# A nanobody interface with an actinomycete phosphopantetheine-binding protein

The starting design was a 120-residue nanobody (VHH) directed at a phosphopantetheine-binding protein from Actinomycetes. All structures and binding effects here are computed estimates and would need to be confirmed by experiment. Numbering is sequential along each chain, rather than by an antibody scheme.

Target: MHEEVRAVLRTVPKLAGVVDTLPVDADLWAAGMDSLTSVHVMVRLEDHFDLQFSEDALTRDTFGSIQAIAAAVSAVVASREGVTR

Starting design: EVQLAESGGGLVEPGGSLRLSCAASGRISSIIFMGWGRQAPGKQRELVATISKRMSAFYVDSVKGRFTISRDNAKNTVYLQMNSLKPEDTAVYYCNALVRLKSGHEVFSWGQGTQVTVSS

In silico complex, binder last:
């Protein structure tokens, strides 16, 4: 999961230059995340994982690290109809 | 290559409502997301609301329950219904969009802005 998230972050220009060297618990807000960048990330994640985030999942903490993003993605995957289409 | 045309701003008393519209035009293949930001005098632009192509809608805390974003994909248009307006909502409101062009490139754009004034 972490490496798939890293691949998605690589597609976001603001983060692309640093994401390959960041530890999974590193602070993304210190590394260039901001409100608009987090929307970019969210949309890329939704497309990559074929999911839809709920409004309560979209917090500053959710986008705080690769690890936090991976946890949020995993939670959404677990809540949909067993990955049925 | 992408033009964003905002409308619907104006002057309103506290507690009033406005509805903003923004239409995207150009050589657009698809709209990835659209939304709204705002900038009050002397402040940084802040994100207000965004809606994805999957209809995930996100709001800044200060407008939750008062503002509703919606999207008409057939018209490449986003709307912001603003209810229970407060003086602190006074700002220039900018439409934004991330679009995929017919060329295959992705472009993020801001509109020219529309003034919303809530006078006490």

The nanobody lay across a target helix. In CDR1, I32 touched target V43, and F33 covered target L36, V39, H40 and V43. In CDR2, S52 and S56 hydrogen-bonded to target E46, K53 and R54 formed salt bridges with target D47, and R54 also paired with target D50. Binder T50 met target V39, binder F58 met target L58, and framework L47 reached target S35.

In CDR3, L98 and F108 rested against target H40 and L36, respectively. Target R44 formed a salt bridge with binder E106 but also lay near the like-charged binder R100. Each design was built on, and compared with, the best so far, called the working design.

## CDR2 and the neighbouring loops

I32D+F58W+Y59R appeared highly beneficial to predicted binding and became the working design. Binder Y59 had made no steady contact, whereas R59 formed a salt bridge and a backbone hydrogen bond with target E55. Binder W58 kept the contact with target L58, and binder S52 gained one with target M42. Binder D32 still touched target V43 but placed a negative charge near target D47. The pairing with E55 plausibly helped, although the three effects were not separated.

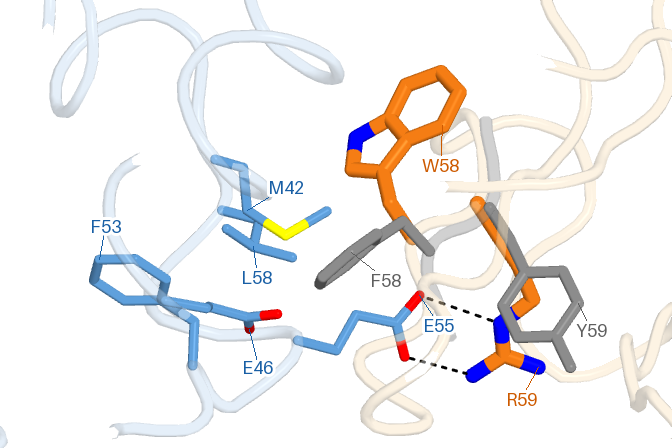
Binder F58W and Y59R near target M42, E55 and L58, with old side chains in gray, new ones in orange and target residues in blue. These views use one predicted model apiece and draw its polar contacts as dashes; the discussion ignores those that don't recur across predictions.

R59K, applied to this binder, was predicted to yield a looser binder of the target and was dropped. Lysine preserved the salt bridge with target E55, but the backbone hydrogen bond disappeared, as did the contact between binder S52 and target M42. Positive charge alone therefore seemed insufficient, and arginine's longer reach may have positioned the loop better.

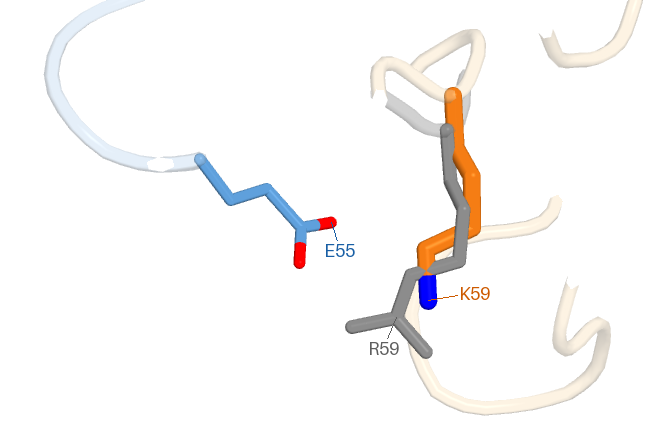
Binder R59K beside target E55.

In terms of predicted binding, S56A+L98D+E106F was a step backward from the working design. Binder S56 had touched target M42 and hydrogen-bonded to target E46 and the F53 backbone, whereas alanine, lacking a hydroxyl, only grazed these residues. Binder D98 still met target H40, but F106 gave up the salt bridge with target R44. The lost polar contacts may have outweighed a new contact between binder F33 and target H40 and the relief of repulsion between binder R100 and target R44.

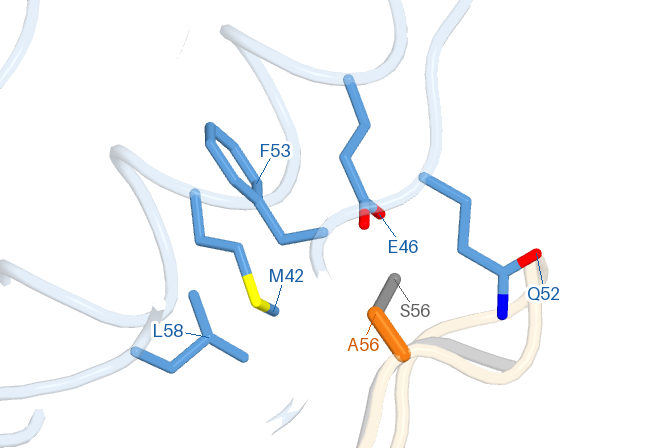
Binder S56A among target M42, E46, Q52 and F53.

S56T appeared beneficial to binding in the model and was carried forward. Threonine retained the contact with target M42 and the hydrogen bond to target E46, and it exchanged the bond to the target F53 backbone for packing against F53 and a hydrogen bond to target Q52. Binder F33 and E106 gained contacts with target H40, while binder S52 drew away from target M42 and E46. A hydroxyl with an added methyl group apparently suited this partly polar, partly hydrophobic site.

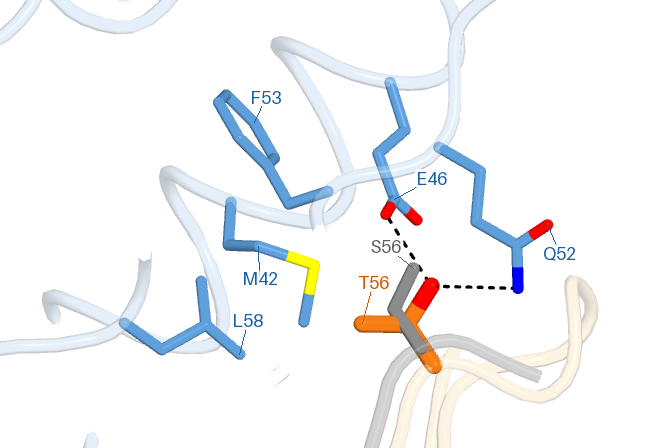
Binder S56T among target M42, E46, Q52 and F53.

## The central helix and the rim around E55

S52Y was predicted to yield a much looser binder and was discarded. Binder S52 had only brushed target M42, V43 and E46, and with tyrosine the complex could not be placed reliably. Those light contacts may have marked a narrow gap with no room for a ring.

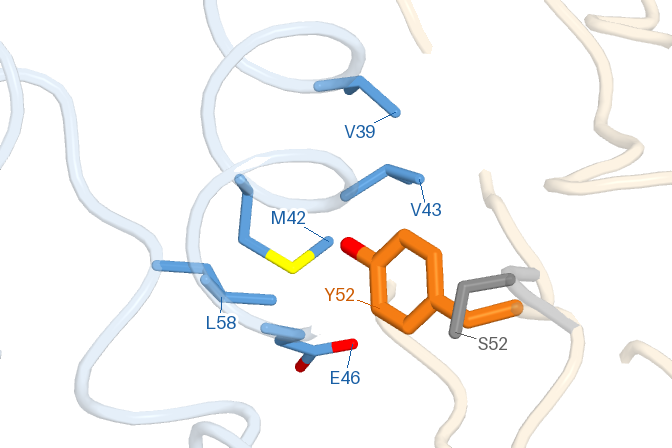
Binder S52Y near target M42, V43 and E46.

For computed binding, F33Y+S52R+F108E was a large step backward, and no dependable arrangement emerged. The substitutions added a hydroxyl to binder F33 on the largely hydrophobic helix face, lengthened the side chain at binder position 52, and put a charge where binder F108 had met target L36. Any of these could have disturbed the interface.

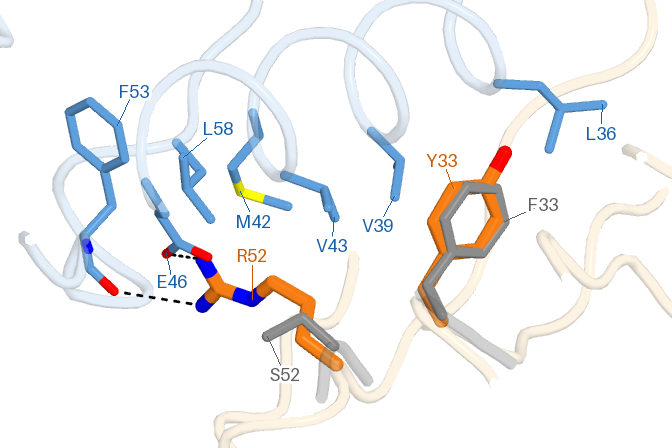
Binder F33Y and S52R against target L36, V39, M42, V43 and E46.

A57I+R100T+E106P appeared beneficial to predicted binding and became the working design. Binder I57 lay against target E55, which alanine had only skimmed. Binder T100 made no steady contact but removed the like charge near target R44. Binder P106 surrendered the bonds to target H40 and R44, and binder D32 now paired with R44 instead of touching target V43.

Binder W58 also extended to target S35 and V39, while R59 kept its salt bridge with target E55 but lost the backbone hydrogen bond. Better packing and a simpler charge arrangement may both have contributed, but no substitution could be credited alone.

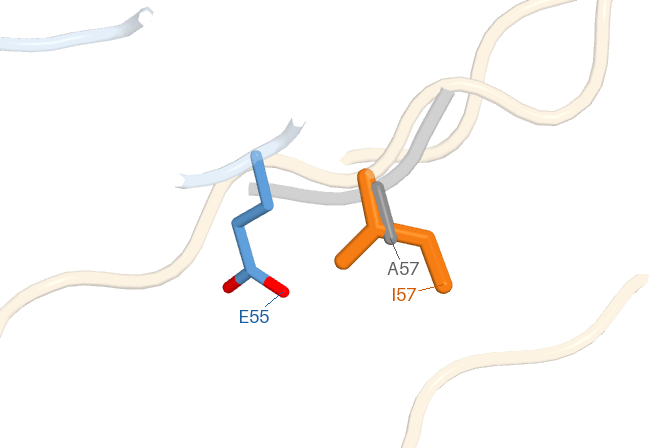
Binder A57I beside target E55.

F33R+S52T+R59M was expected to yield a far looser binder, and its position on the target was uncertain. It replaced the binder's ring over target L36, V39, H40 and V43 with a charged group, enlarged binder position 52, and removed the charge that paired with target E55. Each was a plausible liability.

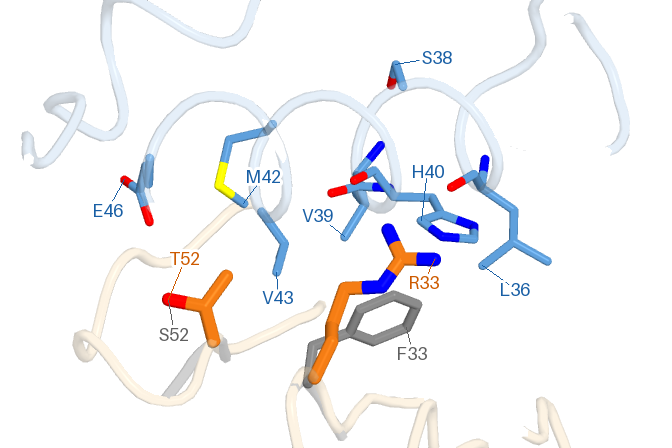
Binder F33R and S52T near target V39, H40, V43 and E46, with the variant laid onto the earlier design's pose.

In terms of predicted binding, I57R was a major step backward. Binder I57 had rested against target E55, so arginine might have offered a salt bridge, yet no reliable complex was obtained. The contacts did not explain this, although E55 already had a positive partner in binder R59.

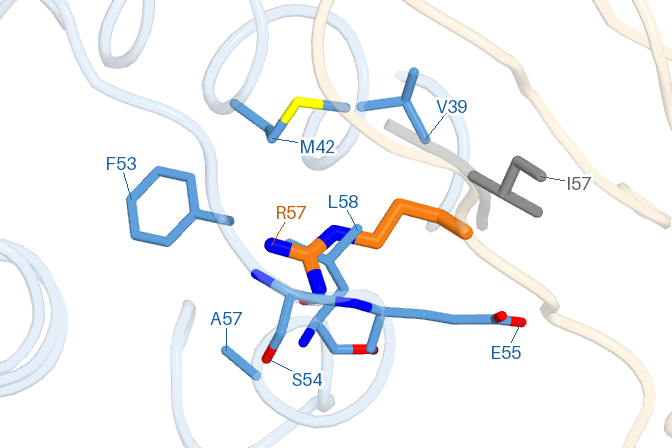
Binder I57R near target F53, E55 and L58, with the variant laid onto the earlier design's pose.

D32H+F33Y+T56P appeared strongly detrimental to modelled binding, leaving the binding mode unresolved. Binder H32 lacked the negative charge that had paired with target R44, and Y33 again brought a hydroxyl to the helix face. Binder P56 could not supply threonine's side-chain hydrogen bonds to target E46 and Q52 and may also have strained the loop.

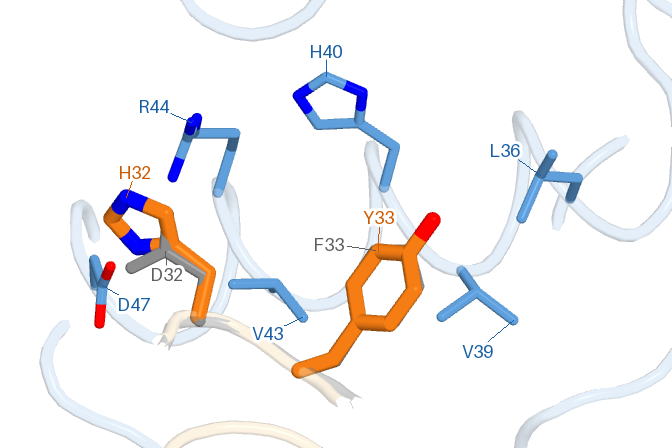
Binder F33Y and D32H near target V39, H40, V43 and R44, with the variant laid onto the earlier design's pose.

S52T alone was predicted to yield a much looser binder. Where serine had made only light contact, threonine pressed against target M42 and V43 and hydrogen-bonded to target E46, and binder R59 regained its backbone bond with target E55. However, binder I57 lost its packing with target E55, and binder W58 lost target S35 and V39. Even one extra methyl group apparently shifted CDR2, at a cost that the local gains did not repay.

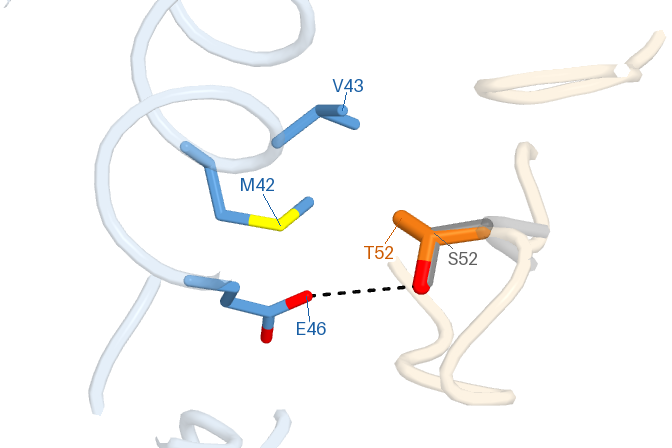
Binder S52T against target M42, V43 and E46.

For predicted binding, M55G+I57K+W58V was a large step backward. Binder position 55 remained marginal to target Q52, and binder K57 only grazed target E55 and L58. Binder V58 made only faint contacts where tryptophan had spanned target S35, V39 and L58. The loss of that broad surface was a likely contributor, though it was not tested alone.

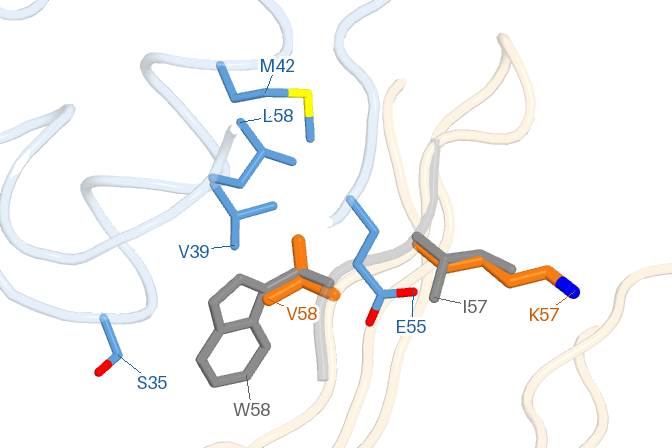
Binder W58V and I57K near target S35, V39, E55 and L58.

D32N+S52D+I57T appeared highly detrimental to computed binding and gave no trustworthy placement. Binder N32 could not form the salt bridge with target R44, D52 put an acid where serine had approached target E46, and T57 offered less hydrocarbon surface to target E55. Crowding or charge repulsion at position 52 may have added to those losses.

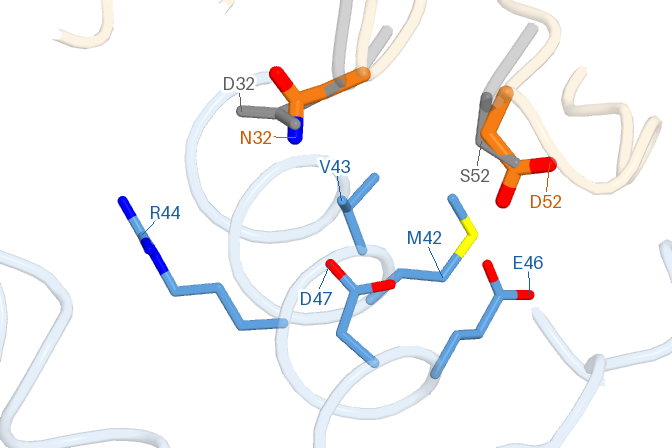
Binder S52D and D32N near target V43, R44, E46 and D47.

## The hydrophobic face and CDR3

F33L+T50V+F108V was predicted to yield a looser binder. Binder L33 kept target V39 and V43 but no longer reached L36 or H40. Binder V108 met target H40 instead of L36, while binder V50 preserved the contact with target V39. Binder L47 gained target V39 and binder S52 bonded to target E46, but the D32 salt bridge with target R44 and the W58 contact with target S35 were lost. The smaller side chains probably left L36 poorly covered.

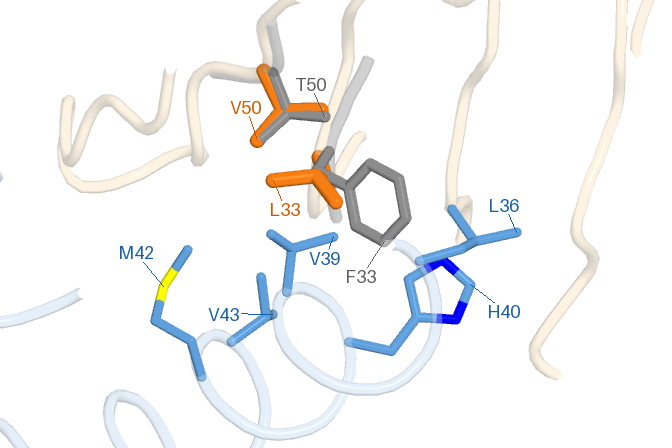
Binder F33L and T50V against target L36, V39, H40 and V43.

In terms of modelled binding, I57L+L98P+P106Y was a major step backward, with no reliable fit to the target. It reshaped the binder's contact with target E55, put proline where leucine had met target H40, and added a ring where proline had just brushed target R44. Moving the proline may have distorted CDR3, but the cause was not established.

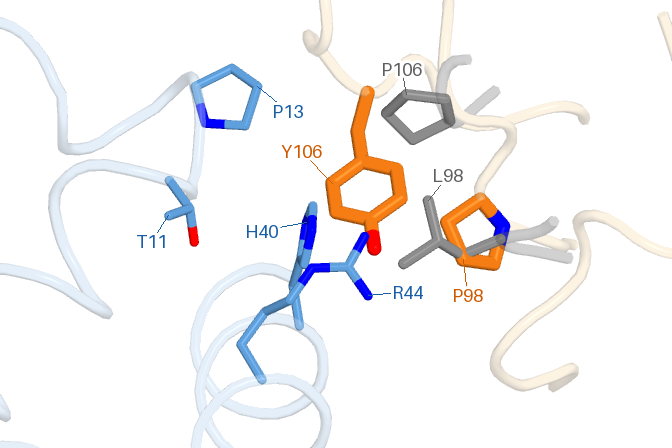
Binder P106Y and L98P near target H40 and R44, with the variant laid onto the earlier design's pose.

L98M appeared detrimental to predicted binding and was not retained. Both binder side chains lay against target H40, so the contacts did not account for the difference. Methionine's greater flexibility was one possible cost.

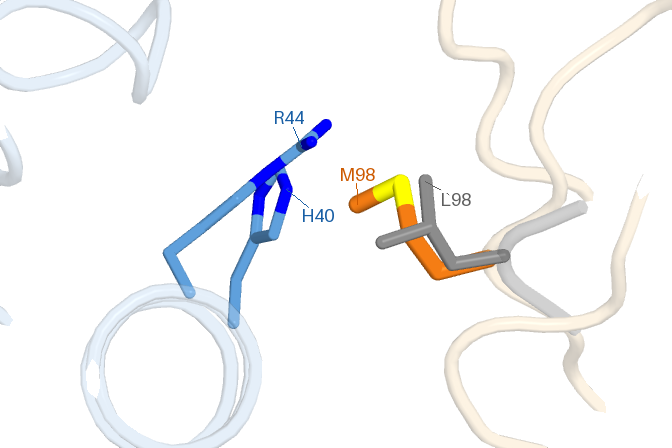
Binder L98M near target H40 and R44.

## The resulting interface

The best design overall carried I32D+S56T+A57I+F58W+Y59R+R100T+E106P. It was predicted to bind far better than the starting design, with a confidently modelled interface.

Final design: EVQLAESGGGLVEPGGSLRLSCAASGRISSIDFMGWGRQAPGKQRELVATISKRMTIWRVDSVKGRFTISRDNAKNTVYLQMNSLKPEDTAVYYCNALVTLKSGHPVFSWGQGTQVTVSS

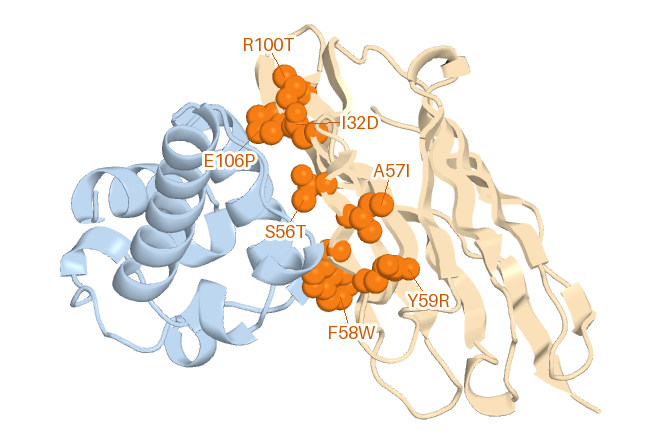
The whole final complex, with the target in pale blue, the binder in pale orange and side chains that differ from the start as orange spheres.

The predictions favored broad nonpolar coverage of the target surface from S35 to V43 and across to L58, supplied by binder F33, W58 and F108 with support from L47, T50 and L98. Around it they favored matched charges: binder D32 against target R44, K53 and R54 against target D47 and D50, and arginine rather than lysine at binder position 59 against target E55. Binder position 56 was best served by threonine, which both packed and hydrogen-bonded between target M42, E46, Q52 and F53. The preferred design also had isoleucine at position 57 and no positive charge at position 100.

The clearest changes to avoid, according to single substitutions, were enlarging binder S52, placing arginine at position 57 and replacing L98 with methionine. Designs that shrank the aromatic side chains or made them more polar were also predicted to bind less well, although that evidence came only from combined substitutions.